Biochemist: The target is an archaeal PPC domain-containing protein, possibly a single domain of it: MSTNYTVILDDNEDIFSALETFAKENEITYGMIISAKGAIKHFDIISHGQRGTVEKINYKREFEVNALSGKIDVKDGGIRIKMNALVSSSGFTPITGELLNGKVAGSLQIVIRKVDMKKMIEA

The starting binder is a nanobody, numbered sequentially along its chain: QVQLQESGGGLVQPGGSLRLSCAASGRGYYSPRMGWFRQAPGKGREFVASINLNTGKTDYTDSVKGRFTISRDNAKNTMYLQMNNLKPEDTATYYCARRTSPTSITSPESYGHWGQGTQVTVSS

Co-folded model of the target and the binder:
């Protein structure tokens, strides 16, 4: 069984803090991040370079979020959020990688599916 | 489903004070932005104030600035509206609402979840 949520965040909200609060309020022990629409700023992203290098890159300006995927689960008594993003901005090659942090630019709408792991295990 | 419950309305003399409360619960659409709207007879719903429950950022319509204060209690997931120096033109049904659309925070159409309303009457 699953329940879909649409999470709507305002300008300058810290994305990870807001999703943590959302997960606690909605008793999410396992969630899938399905998609997003909007923009982010002041974020760090891990991407792979041409030669297989891993780079952590900080961007201060606004980027449109073209895709967002990942998961929310409980690890060591806390909420763990892992996300991969595809982002774009005029004059930049599109960027993809693991999103480590960031703030909402304008607004951000995230679709999250709550998965009931107890019912999946008991089946 | 988000459920909203207002309380704290009543009858008060001009210059008086009231404190409205709105408790939020339930699931579905989630936005940390909540607001208060009011509706006088024969008029549409008017934006009064809003707060982002995560950041504490507030917005007010001009006619209530300096008199009304919106606040939150994170532990209770509750929004408050402290109304001071009340005037007869503040008489209305007050609704709390939770945002469901990323459009304007002052537009009632941006809010998809509403309480039942609480009456505030300011008269001599």
């Amino acid at each position: 069984m699953s329940t879909n949520y649409t999470v709507i965040l305002d300008d300058n909200e810290d994305i990870f803090s807001a999703l943590e609060t959302f997960a606690k309020e909605n008793e999410i022990t396992y969630g899938m991040i399905i998609s997003a629409k909007g923009a982010i700023k002041h974020f760090d992203i891990i991407s792979h370079g041409q030669r297989g290098t891993v780079e952590k890159i900080n961007y201060k300006r606004e980027f449109e979020v073209n895709a967002l995927s990942g998961k929310i689960d409980v690890k060591d008594g806390g909420i763990r959020i892992k996300m991969n993003a595809l982002v774009s901005s005029s004059g930049f090659t599109p960027i993809t990688g693991e999103l480590l942090n960031g703030k909402v630019a304008g607004s951000l709408q995230i679709v999250i599916r709550k998965v009931d792991m107890k019912k999946m295990i008991e089946a | 489903q988000v459920q909203l419950q207002e309380s704290g309305g009543g009858l008060v003399q001009p210059g008086g004070s009231l404190r409205l409360s709105c408790a939020a619960s339930g699931r579905g659409y989630y936005s940390p932005r909540m607001g208060w709207f009011r509706q006088a007879p024969g008029k549409g719903r008017e934006f009064v104030a809003s707060i982002n429950l995560n950041t504490g950022k507030t917005d007010y319509t001009d006619s209530v600035k300096g008199r009304f204060t919106i606040s939150r209690d994170n532990a209770k997931n509750t929004m408050y509206l402290q109304m001071n120096n009340l005037k007869p033109e503040d008489t209305a049904t007050y609704y709390c609402a939770r945002r469901t659309s990323p459009t304007s925070i002052t537009s009632p159409e941006s809010y998809g979840h509403w309480g039942q309303g609480t009456q505030v009457t300011v008269s001599s």

Where is the site?

Structural biologist: It spans the target's strand around Thr6 and Ile8, an acidic loop containing Glu13, and a helix including Ser17 through Asn26. All structures and binding changes here are predicted by computer, not measured in a lab. Each trial is compared with the parent, the best design so far.

Biochemist: What comes of R27Y and Y30Q in CDR1, with T100F in CDR3?

Structural biologist: The starting nanobody has no reliable placement, so the old residues have no known partners. The variant ranks lower. It is also unplaced, leaving no contacts to explain why.

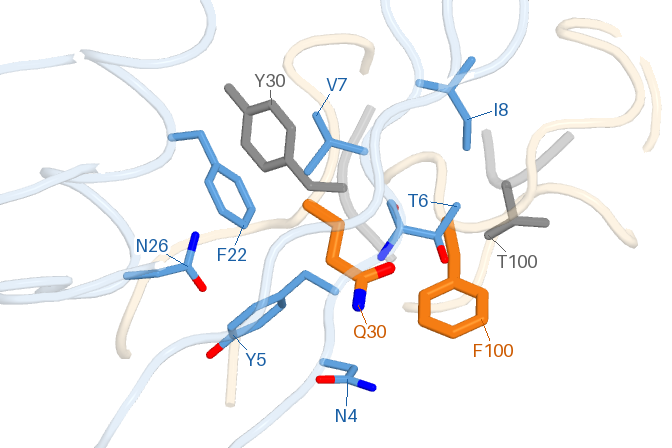
Y30Q and T100F near target Thr6, Ile8 and Phe22, with old side chains gray, new ones orange and target residues blue. Throughout, dashed lines are the polar contacts of just the one model drawn; only those that persist from model to model count as bonds in the text.

Biochemist: And Y30W alone?

Structural biologist: Tyr30 has no defined contacts to begin with. The variant is far superior by the score and becomes the parent. Trp30 makes backbone-to-backbone hydrogen bonds with target Thr6 and Ile8, lies against Val7, Thr21, Phe22 and Glu25, and hydrogen-bonds to Glu25. Its large indole probably anchors CDR1 between strand and helix.

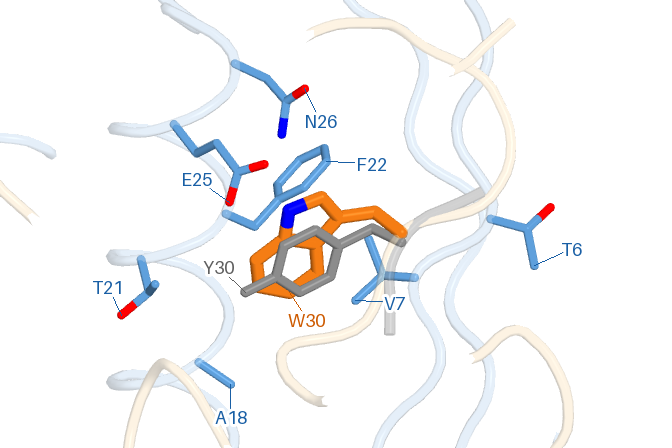
Y30W beside target Val7, Thr21, Phe22 and Glu25.

Biochemist: How about N54Q in CDR2, with T100A and P102G in CDR3?

Structural biologist: Asn54 hydrogen-bonds to target Ser17 and Thr21, Thr100 grazes Ile8, and Pro102 rests on Ser107. The predicted effect is negative. Gln54 touches Ser17 and Ala18 without those bonds, Ala100 still grazes Ile8, and Gly102 has no stable partner. Either loss could be responsible.

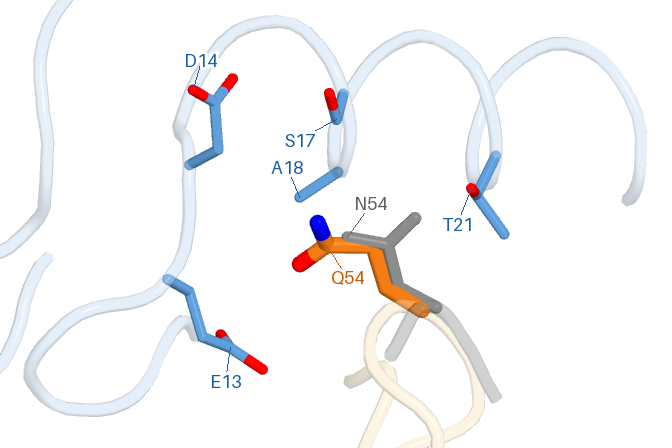
N54Q near target Ser17, Ala18 and Thr21.

Biochemist: What does N54R do?

Structural biologist: It replaces the same helix-binding asparagine, and ranks lower. Arg54 forms a salt bridge with target Glu13, but the hydrogen bonds to the helix go, as do contacts made by binder Arg27, Tyr29 and Asn77. Those losses may outweigh the gains in this parent.

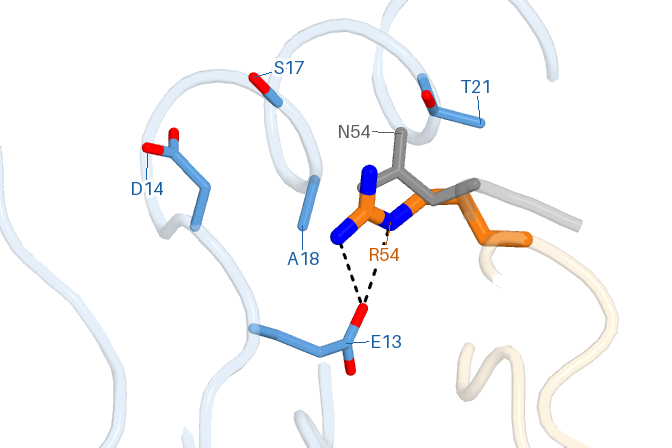
N54R near target Glu13, Ser17 and Thr21.

Biochemist: What about R27Q, Y29D and S101R together?

Structural biologist: In CDR1, Arg27 leans on target Thr3 and Tyr5, and Tyr29 on Thr6 and Ile8; Ser101 in CDR3 has no lasting contact. The set is computed to be favorable, and all three carry forward. Gln27 hydrogen-bonds to target Tyr5, Glu27 and Lys114, and Asp29 to the Thr6 backbone, while Arg101 only brushes Ile8. Binder Arg33 also pairs with target Asp10. The new polar network plausibly helps, though no single mutation can take the credit.

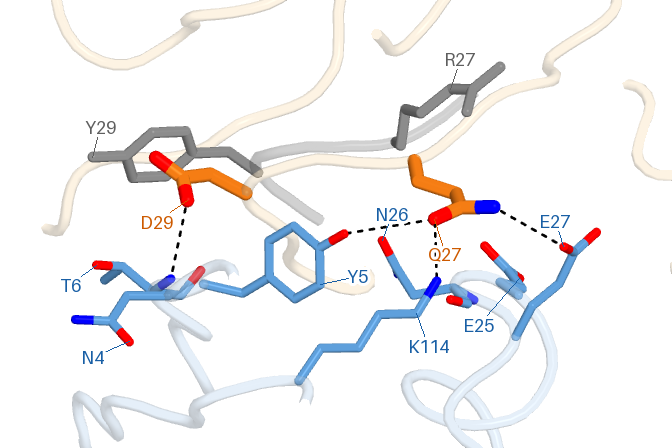
R27Q and Y29D near target Tyr5, Thr6, Glu27 and Lys114, with the old binder laid onto the new pose.

Biochemist: And W30Y with T100Q?

Structural biologist: Trp30 sits between the target's strand and helix, and Thr100 skims Ile8. The variant ranks about level, so the parent stays. Tyr30 keeps the backbone bonds and the packing against Val7, Thr21 and Phe22, losing Glu25; Gln100 still skims Ile8. Tyrosine apparently suffices in this setting, unlike in the starting design.

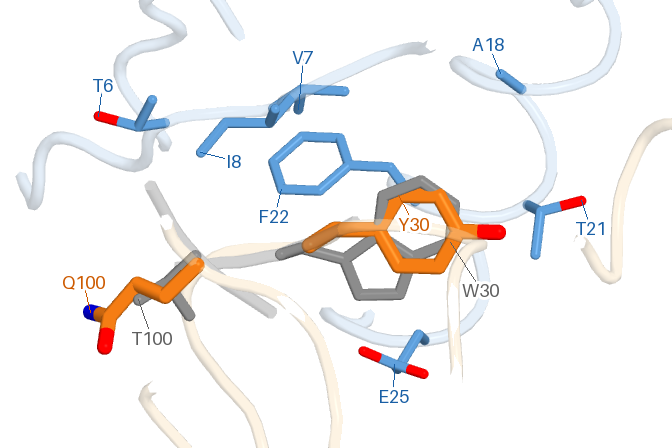
W30Y and T100Q near target Val7, Ile8, Thr21 and Phe22.

Biochemist: How does N54R fare on this parent?

Structural biologist: Asn54 now hydrogen-bonds to target Glu13 and touches Ala18. The predicted effect is neutral, and the mutation is not kept. Arg54 makes a salt bridge with Glu13 and a hydrogen bond to Ser17, while binder Pro32 loses Glu13. The contacts don't fully explain why the gains count for so little.

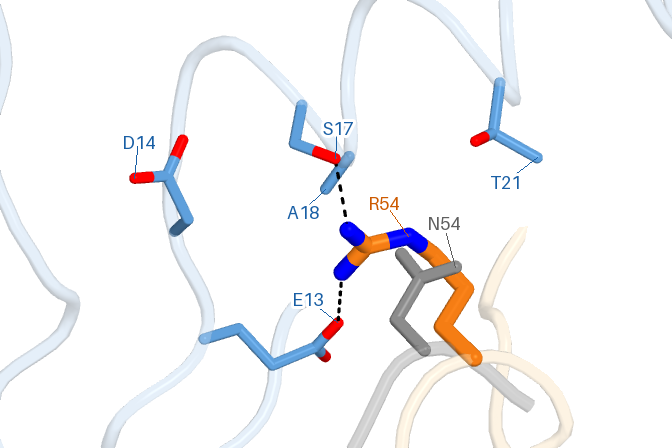
N54R beside target Glu13, Ser17 and Ala18.

Biochemist: What happens with P32H and T55N?

Structural biologist: Pro32 in CDR1 nestles against target Leu9 and Glu13, and Thr55 in CDR2 also meets Glu13. The pair ranks far lower. His32 trades Leu9 for Ala18 and Thr21, and Asn55 makes only glancing contact with the acidic loop. Lost proline rigidity or looser packing at 55 could each contribute.

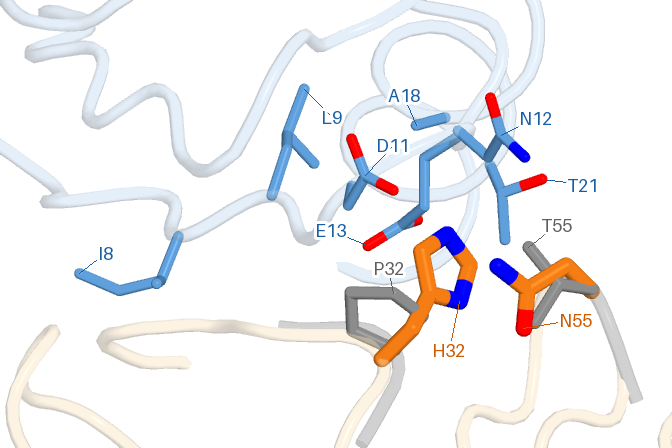
P32H and T55N near target Leu9, Glu13 and Ala18.

Biochemist: And Q27R, D29Y and W30Y?

Structural biologist: Gln27 bonds to target Tyr5, Glu27 and Lys114, Asp29 to Thr6, and Trp30 spans strand and helix. The result is far inferior by the score, with no dependable pose. This restores the starting CDR1. Since Tyr30 is tolerated alongside Gln27 and Asp29, the loop probably needs either that pair or the tryptophan.

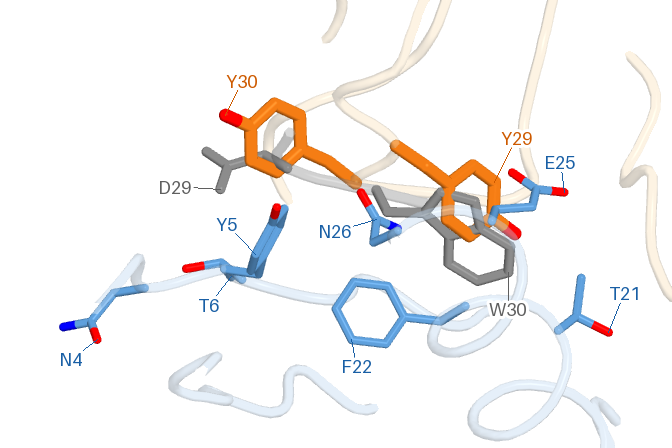
W30Y and D29Y near target Thr6, Phe22 and Glu25.

Biochemist: What about P32K by itself?

Structural biologist: It removes the proline lying against target Leu9 and Glu13, and is computed to be strongly unfavorable. The model can no longer place the binder with confidence. Despite the acidic neighborhood, a compact ring that constrains the backbone seems more useful than a positive charge.

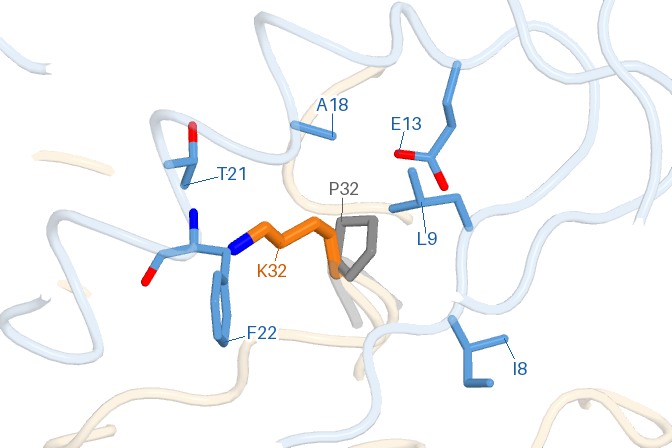
P32K near target Leu9 and Glu13, with the variant laid onto the earlier design's pose.

Biochemist: What does N52D do in CDR2?

Structural biologist: Asn52 hydrogen-bonds to target Glu13. The ranking is essentially unchanged, and the parent stands. Asp52 puts a negative charge near Asp10 and Glu13, which should be repulsive; the contacts don't explain the tolerance.

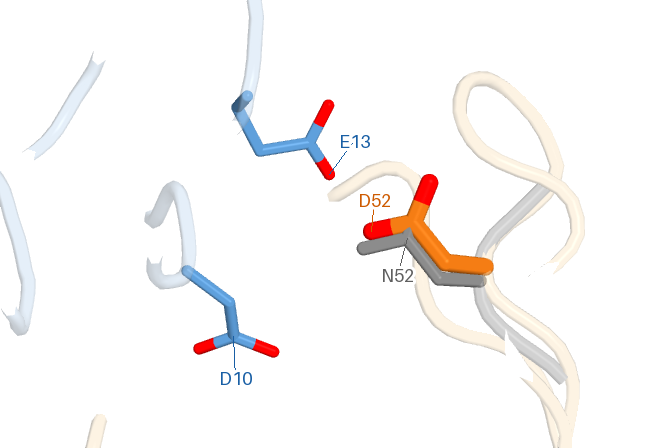
N52D near target Asp10 and Glu13.

Biochemist: And S31V in CDR1?

Structural biologist: Ser31 lies against target Ile8. The predicted effect is strongly negative, and the pose becomes uncertain. Valine might seem a good match for isoleucine, but its branch may crowd the neighboring backbone pairing, and it lacks serine's hydroxyl.

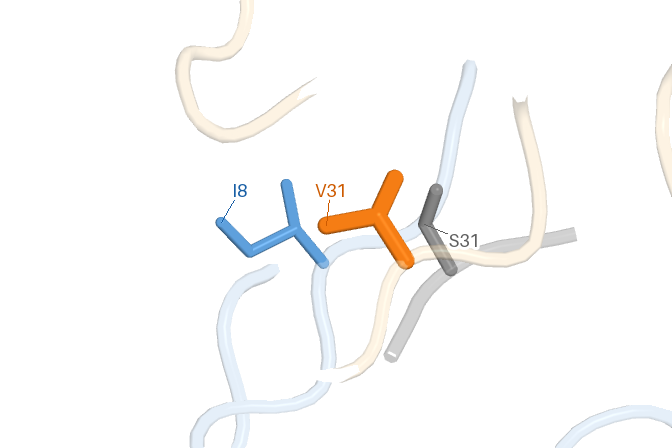
S31V beside target Ile8.

Biochemist: How about D29N with W30F?

Structural biologist: Asp29 bonds to the target's Thr6 backbone, and Trp30 pairs with that strand while contacting the helix. The variant ranks much lower. Asn29 keeps its bond, but Phe30 touches only Glu25 and loses the backbone pairing. That suggests a dislodged anchor, although the loss of Asp29's charge cannot be excluded.

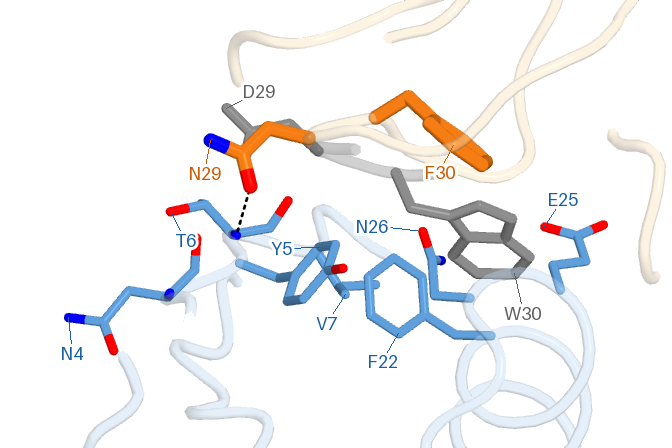
W30F and D29N near target Thr6, Val7, Phe22 and Glu25.

Biochemist: What comes of R98Y in CDR3?

Structural biologist: Arg98 forms a salt bridge with target Glu25. The mutation is computed to be highly unfavorable. Tyr98 finds no consistent partner, and binder Gln27 loses target Asn26, Glu27 and Lys114. The arginine may help hold CDR1 in position as well as supplying charge.

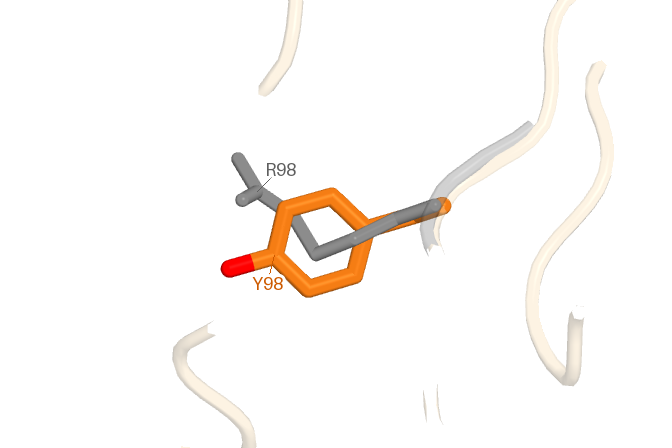
R98Y, with the old binder laid onto the new pose and no target residue close enough to draw.

Biochemist: And N54R with T55L?

Structural biologist: Asn54 contacts target Glu13 and Ala18, and Thr55 rests against Glu13. The pair is superior by the score and is kept. Arg54 forms a salt bridge with Glu13 and hydrogen-bonds to Ser17 and Thr21, while Leu55 lies along Glu13. Since N54R alone is neutral on this parent, leucine seems to make the difference, perhaps by steadying the glutamate for the arginine. It is untested without Arg54.

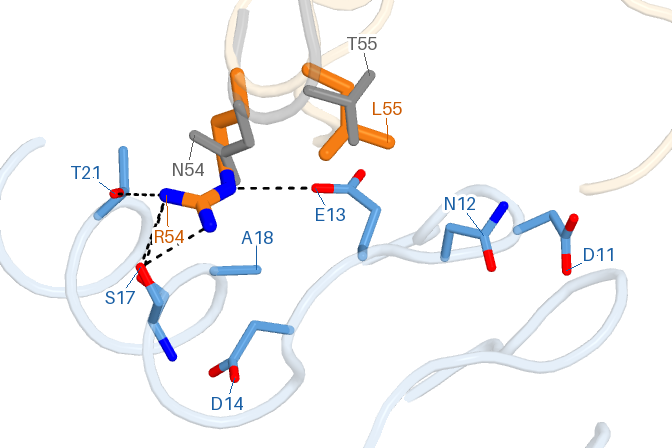
N54R and T55L near target Glu13, Ser17 and Thr21.

Biochemist: Which design is best overall?

Structural biologist: That one, carrying R27Q, Y29D, Y30W, N54R, T55L and S101R. It ranks far above the start and has a confidently predicted interface: QVQLQESGGGLVQPGGSLRLSCAASGQGDWSPRMGWFRQAPGKGREFVASINLRLGKTDYTDSVKGRFTISRDNAKNTMYLQMNNLKPEDTATYYCARRTRPTSITSPESYGHWGQGTQVTVSS

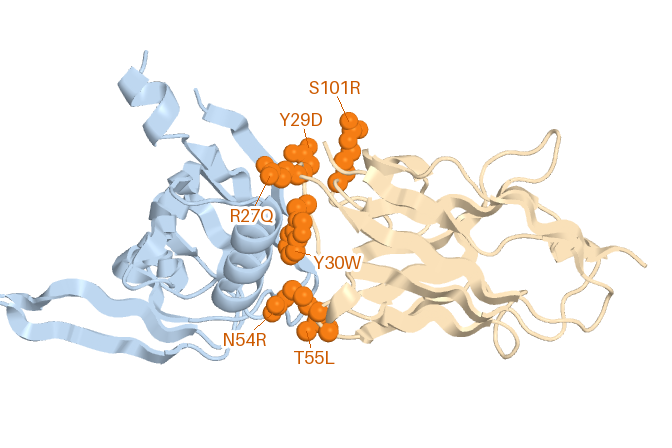
The whole final complex, with the target pale blue, the binder pale orange and side chains that differ from the start as orange spheres.

Biochemist: So what does this target want from a binder?

Structural biologist: The predictions favor a CDR1 that pairs its backbone with target Thr6 and Ile8 and sets a large aromatic, preferably Trp30, against Val7, Thr21 and Phe22. Around that anchor, they favor polar Gln27 and Asp29, small Ser31 and rigid Pro32. The target's acidic loop is met by binder Arg33 and Arg99 at Asp10, and by Arg54 together with Leu55 at Glu13. Arg98 is worth keeping, although its salt bridge to Glu25 is not evident in the final model.

They argue against valine at 31, lysine at 32, tyrosine at 98, and the combinations of His32 with Asn55 or Asn29 with Phe30. Adding positive charge alone brings no predicted gain at 32 or 54; it appears to need the right packing around it.